A small alanine, lying among long charged and polar side chains, is the most distinctive residue of this site on the target, a four helix bundle protein. The binder is a nanobody (VHH).

Target sequence: MAKNDLSDRLLDLSAEVIQIVGRLRKTAAGRHIGNQLIRSGTSAGANYEEACAAESRADFIHKLQIVLKEVRECNYWLRLVAKTKLLPNNDRCLIALIQESMELTNIMAKSIVTAKRS

Starting nanobody: QVQLVESGGGMVQPGGSLRLSCAASGFDFSDYAMSWVRRAPGKGPEWVSVIYGVYGNTSYADSVEGRFTISRDNAKNTLYLQMNSLKPEDTALYYCARTTLGGGGLRVKYWGQGTQVTVSS

Nothing here is measured in a lab: every structure and every gain or loss is a computed prediction. Residues are numbered sequentially along each chain, rather than by an antibody scheme.

The alanine is target Ala96, and the nanobody's CDR3 loop rests on it with Leu101 and Leu106, while also reaching target Asp12 and Glu16. CDR2 lies along target Gln99, Met102, Glu103 and Asn106. CDR1 meets target Met1, Asp5, Arg9, Ile107 and Lys110. Each step modifies the running best, initially the starting nanobody, and is compared with it.

## Step 1: positions 32 and 52

Tyr32 to Asp in CDR1 and Tyr52 to Trp in CDR2 together give a large predicted gain. Tyr32 touches target Met1 and hydrogen bonds to Asp5, whereas Asp32 forms a salt bridge with target Arg9. Trp52 keeps the tyrosine's contacts with target Gln99 and Glu103 and extends to Ala96, whose small side chain plausibly leaves room for a broad ring. Nearby, binder Val54 picks up target Ile107, and binder Tyr55 engages target Glu103. This step cannot divide the credit, and both substitutions are carried forward.

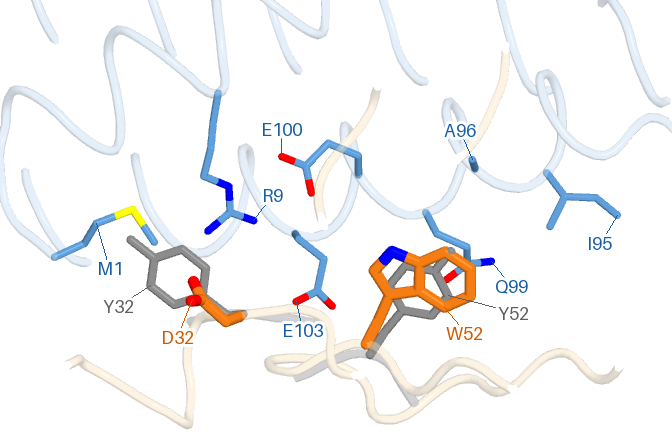
Tyr52 to Trp and Tyr32 to Asp, with old side chains in gray, new ones in orange, and target residues, including Arg9, Ala96, Gln99 and Glu103, in blue. Here and below, any dashes link polar atoms that lie close in one sampled model; the text follows the consensus of the predictions, so the two can differ.

## Step 2: positions 32 and 54

Asp32 to Val with Val54 to Arg brings a predicted loss. Val32 has no charge to offer target Arg9 and only grazes it. Arg54 keeps the backbone hydrogen bond to target Glu103 but gives up the valine's packing against Glu103, Asn106 and Ile107. Either change could be responsible, and neither is kept.

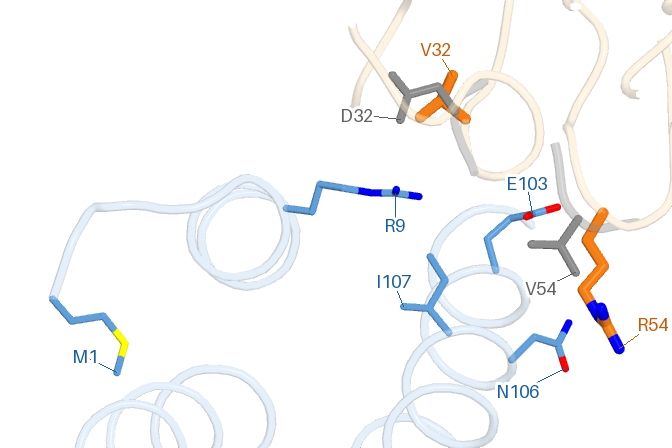
Val54 to Arg and Asp32 to Val, beside target Arg9, Glu103, Asn106 and Ile107.

## Step 3: positions 28 and 55

Pairing Asp28 to Leu with Tyr55 to Asn produces a large predicted loss. Position 28, in CDR1, has little contact with the target either way. In CDR2, Tyr55 spreads over target Met102, Glu103 and Asn106, while Asn55 reaches only Met102 and lacks the backbone hydrogen bond to Glu103. The missing ring is the likelier cause, though it is not tested separately here.

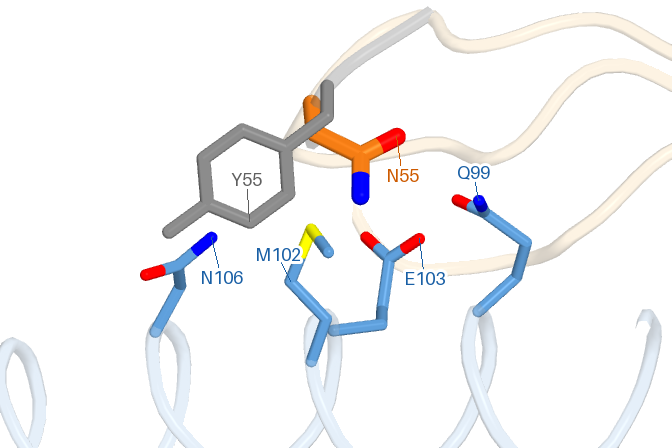
Tyr55 to Asn, with target Gln99, Met102, Glu103 and Asn106.

## Step 4: position 57

For Asn57 to Arg in CDR2, the predicted loss is large. Arginine still lies against target Gln99, but the asparagine's hydrogen bond to it disappears, and binder Tyr55 stops packing against target Glu103. A short amide seems to have the length and geometry to pair with this glutamine.

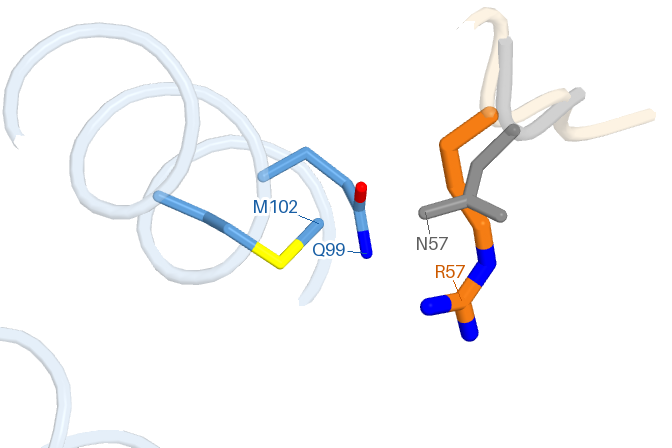
Asn57 to Arg, next to target Gln99 and Met102.

## Step 5: position 106

Leu106 to Phe in CDR3 results in a predicted loss. The ring retains the leucine's contact with target Ala96 and adds one with Arg92, so the contacts do not explain the result. Touching more of the target need not improve a design, and leucine stays.

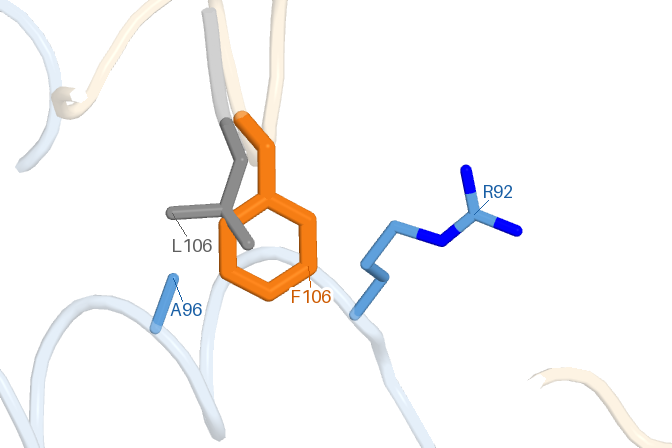
Leu106 to Phe, with target Arg92 and Ala96.

## Step 6: position 55

Changing Tyr55 to Arg causes a large predicted loss. Arg55 preserves the contact with target Met102 and the backbone hydrogen bond to Glu103, but no longer packs against Glu103 or Asn106. As with asparagine, the inference is that a flat ring covers this stretch of helix better. A positive charge near the glutamate does not compensate.

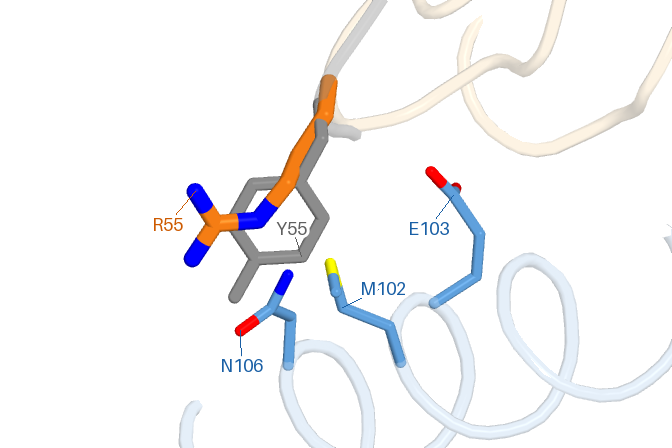
Tyr55 to Arg, alongside target Met102, Glu103 and Asn106.

## Step 7: position 52

Trp52 to Phe leads to a large predicted loss. Tryptophan spans target Ala96, Gln99 and Glu103, but with phenylalanine the nanobody cannot be placed reliably, so there are no new contacts to read. An aromatic ring alone is apparently insufficient, and the size of the indole may matter.

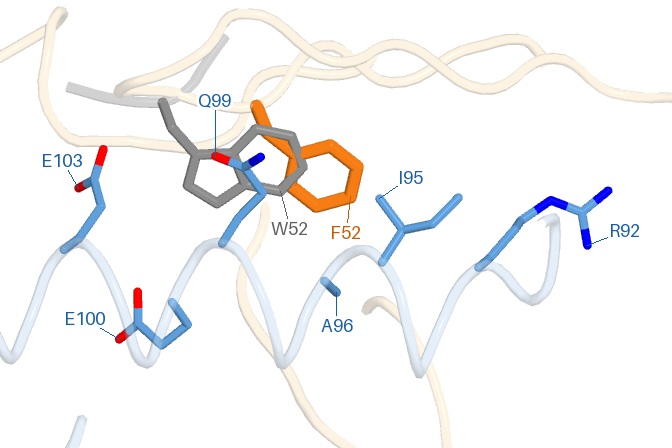
Trp52 to Phe, with target residues including Ala96, Gln99 and Glu103.

## Step 8: positions 103 and 109

In CDR3, Gly103 to Ala and Lys109 to Arg combine for a large predicted loss. Arg109 forms a salt bridge with target Asp5, where the lysine has no stable contact at this stage. Ala103, however, loses the glycine's backbone hydrogen bond to target Glu16, and backbone bonds from binder Asp31 and Tyr55 also go. Glycine may permit a loop shape that alanine resists, although the two effects are not separated.

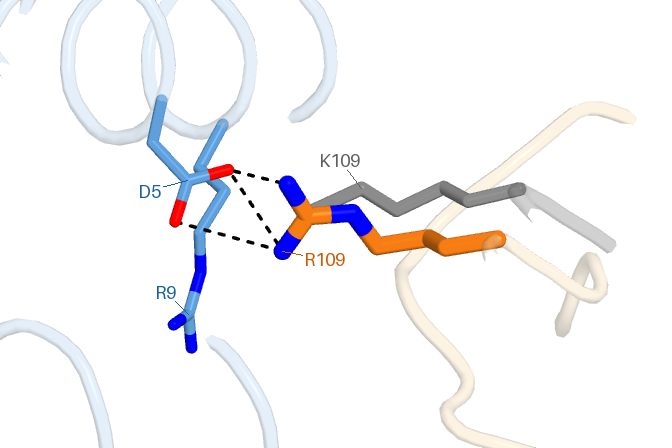
Lys109 to Arg, near target Asp5 and Arg9.

## Step 9: position 54

On its own, Val54 to Arg gives a large predicted loss. The valine's contacts with target Glu103, Asn106 and Ile107 vanish, and the arginine brings its positive charge close to target Lys110. Binder Gly53 also loses its backbone bond to target Glu103. A compact nonpolar side chain appears to suit this spot. Why the loss is milder in step 2, with Val32 present, remains uncertain.

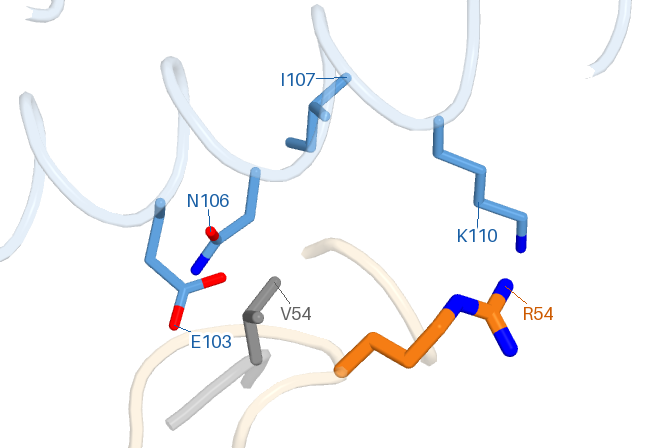
Val54 to Arg, among target Glu103, Asn106, Ile107 and Lys110.

## Step 10: position 52

Trp52 to Tyr restores the starting residue, at a large predicted loss. Tyrosine holds target Gln99 but leaves Ala96 and Glu103, and farther away binder Arg107 loses its salt bridge with target Asp12. Because Asp32 remains in the binder, this comparison shows that tryptophan contributes in its own right, probably through its wider reach along the helix.

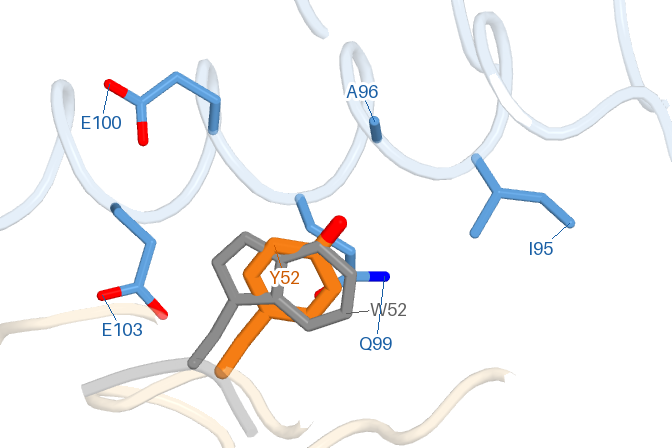
Trp52 to Tyr, with target Ala96, Gln99, Glu100 and Glu103.

## Step 11: position 28

Asp28 to Thr leaves the prediction essentially unchanged. Aspartate only brushes target Met1, and threonine makes no lasting contact. Binder Asp31 also leaves target Met1, which suggests that this contact matters little. The running best keeps Asp28.

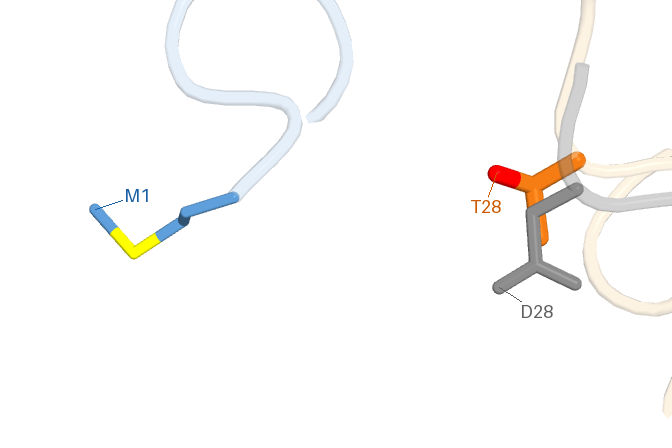
Asp28 to Thr, near target Met1.

## Step 12: position 31

Asp31 to Glu in CDR1 yields a predicted gain. Both residues make a backbone hydrogen bond to target Arg9 and rest against Ile107, and glutamate drops the contact with Met1. The longer side chain may position its charge more comfortably, but the contacts offer no clear reason. Glu31 joins Asp32 and Trp52 in the running best.

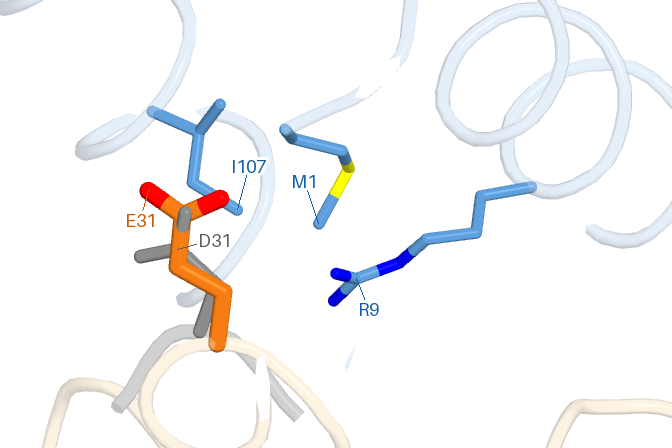
Asp31 to Glu, with target Met1, Arg9 and Ile107.

## Step 13: position 28

With Asp28 to Ile, the predicted effect is neutral. Isoleucine reaches target Asn4, where aspartate now has no regular partner, while the binder's framework Trp47 loses touch with target Arg92. Position 28 looks peripheral, tolerating both polar and nonpolar side chains. The substitution is not retained.

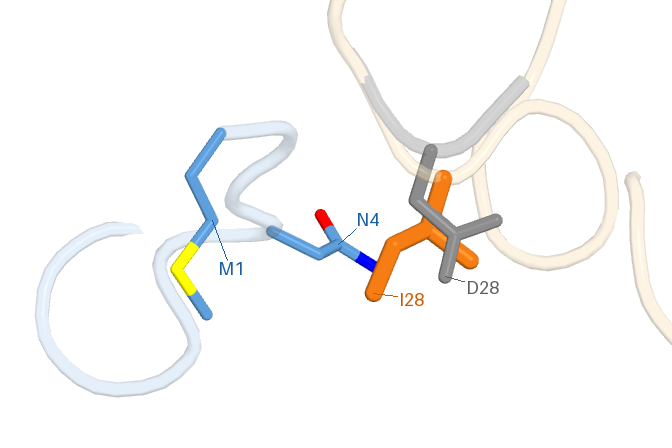
Asp28 to Ile, beside target Met1 and Asn4.

## Step 14: positions 31 and 57

Glu31 to Asp together with Asn57 to Ile incurs a large predicted loss. No dependable arrangement of the complex emerges. The first substitution undoes the gain of step 12, and the second removes the amide that hydrogen bonds to target Gln99. A cost at position 57 would agree with step 4, but its share here is unknown.

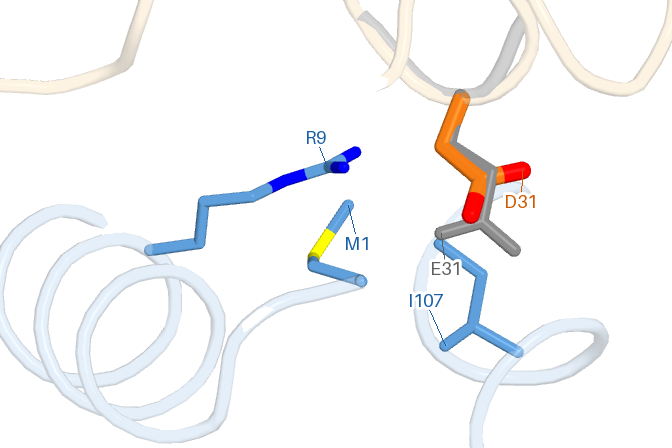
Glu31 to Asp near target Met1, Arg9 and Ile107, with the variant laid onto the earlier design's pose.

## Step 15: positions 102 and 106

Gly102 to Leu and Leu106 to Trp enlarge two CDR3 residues, and a large predicted loss follows. In the running best, Gly102 skims target Glu16 and Leu106 sits on target Ala96. The variant's placement is too uncertain to assign contacts. Added bulk could crowd the interface or reshape the loop, consistent with phenylalanine at position 106, but neither substitution can be singled out.

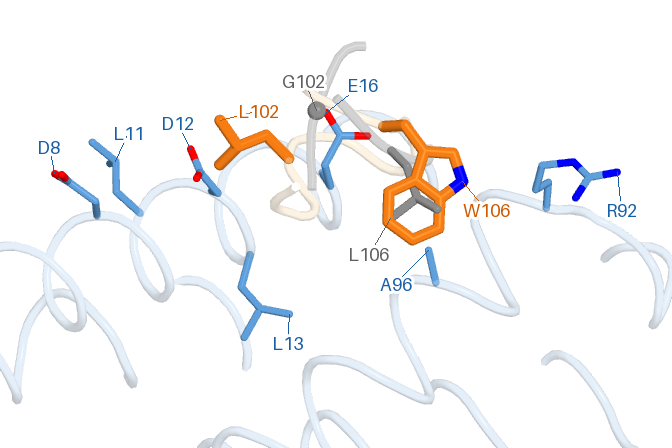
Gly102 to Leu and Leu106 to Trp, superimposed on the earlier design's pose, with target Asp12, Glu16, Arg92 and Ala96.

## Step 16: positions 32 and 53

Asp32 to Glu plus Gly53 to Phe amounts to a large predicted loss. Like the aspartate, Glu32 lies near the negative charge of target Asp5, but it lacks the offsetting salt bridge with Arg9. Phe53 adds packing against target Glu103 and Ile107, yet its neighbours Val54 and Tyr55 lose their backbone bonds to that glutamate. A misplaced charge, a displaced CDR2 or both could account for the result.

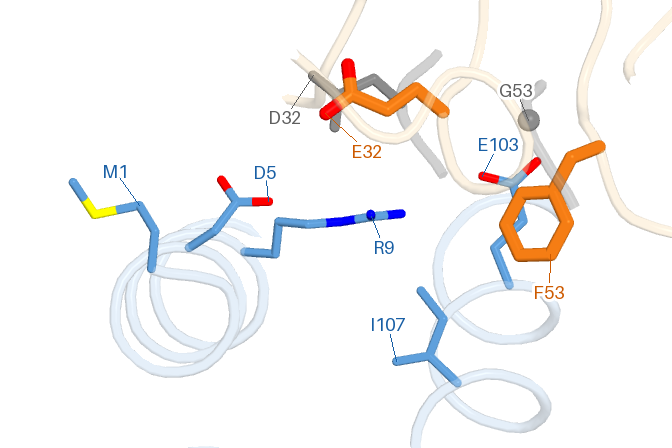
Gly53 to Phe and Asp32 to Glu, with target Asp5, Arg9, Glu103 and Ile107.

## Step 17: positions 31 and 100

When Glu31 to Ile accompanies Thr100 to Tyr, the predicted loss is large. Ile31 keeps the glutamate's contacts with target Arg9 and Ile107. In CDR3, Tyr100 fails to reproduce the threonine's hydrogen bond to target Asp12. Salt bridges from binder Arg107 to target Asp12 and from binder Asp32 to target Arg9 disappear as well. The bulky tyrosine may disturb this polar network, though removing the charge at position 31 could also contribute.

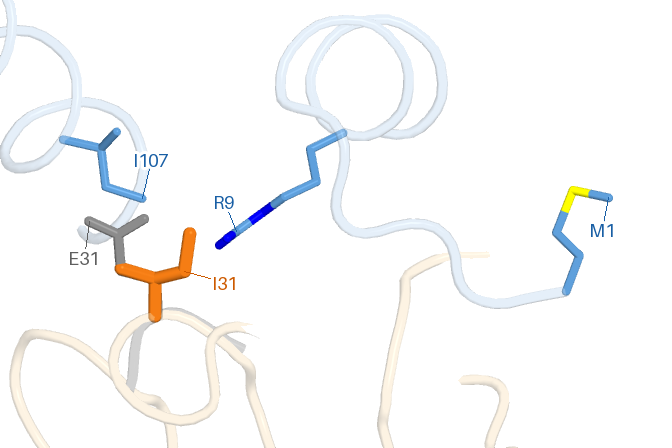
Glu31 to Ile, next to target Met1, Arg9 and Ile107.

## Step 18: position 52

Trp52 to Tyr, now in a binder carrying Glu31, again shows a large predicted loss. This time tyrosine keeps both target Gln99 and Glu103, and only the contact with Ala96 goes. That strengthens the inference that covering the alanine is part of tryptophan's advantage.

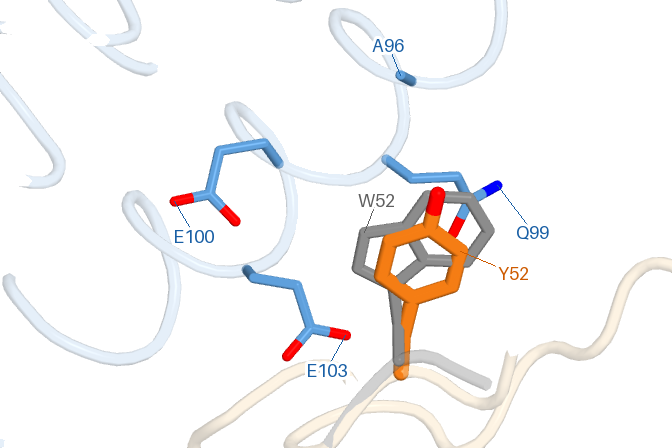
Trp52 to Tyr, beside target Ala96, Gln99, Glu100 and Glu103.

## Step 19: position 52

Trp52 to Asn carries a large predicted loss. The nanobody has no trustworthy modelled position on the target. A small polar amide presumably cannot cover the surface from target Ala96 to Glu103 as the indole does.

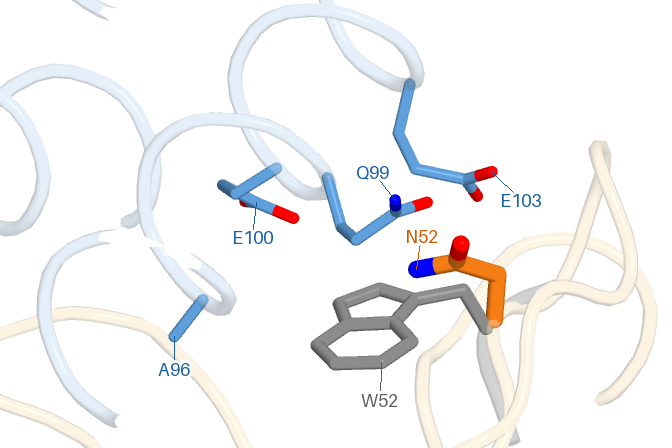
Trp52 to Asn, overlaid on the earlier design's pose, with target Ala96, Gln99, Glu100 and Glu103.

## The overall best

The best of the series is the design from step 12, carrying Asp31 to Glu, Tyr32 to Asp and Tyr52 to Trp. It represents a large predicted gain over the start, and its interface is modelled with moderate confidence.

Final nanobody: QVQLVESGGGMVQPGGSLRLSCAASGFDFSEDAMSWVRRAPGKGPEWVSVIWGVYGNTSYADSVEGRFTISRDNAKNTLYLQMNSLKPEDTALYYCARTTLGGGGLRVKYWGQGTQVTVSS

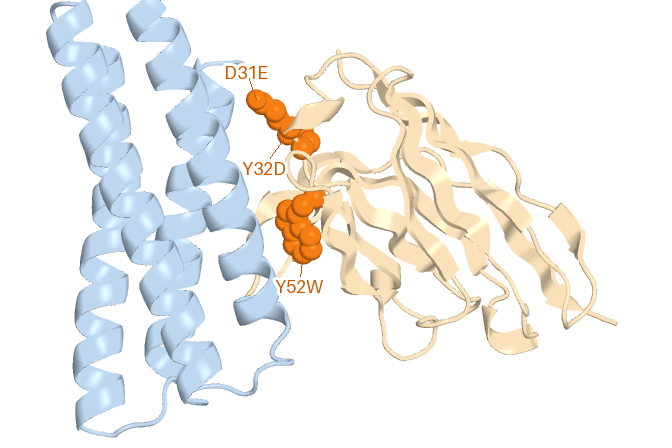
The whole final complex, with the target in pale blue, the binder in pale orange and the side chains that differ from the start as orange spheres.

## What this target wants

The predictions most clearly favor tryptophan at binder position 52, spanning target Ala96, Gln99 and Glu103. Phenylalanine, tyrosine and asparagine all fall far short. Elsewhere in CDR2, they favor a compact valine at 54, a tyrosine ring at 55 and an asparagine at 57 that hydrogen bonds to target Gln99.

In CDR1, glutamate is preferred to aspartate at 31, while position 28 is tolerant. Aspartate at 32 pairs with target Arg9, although its contribution is never isolated. In CDR3, leucine is preferred to phenylalanine at 106. The best design also keeps Leu101 against the helices, Thr100 and Arg107 on target Asp12, and the backbones of Gly103 and Gly104 on target Glu16, though none is tested alone.

The predictions argue against arginine at binder positions 54, 55 and 57, despite the acidic residues of the site. More tentatively, since the evidence comes from paired substitutions, they disfavor enlarging the binder's Gly53, Thr100, Gly102 or Gly103.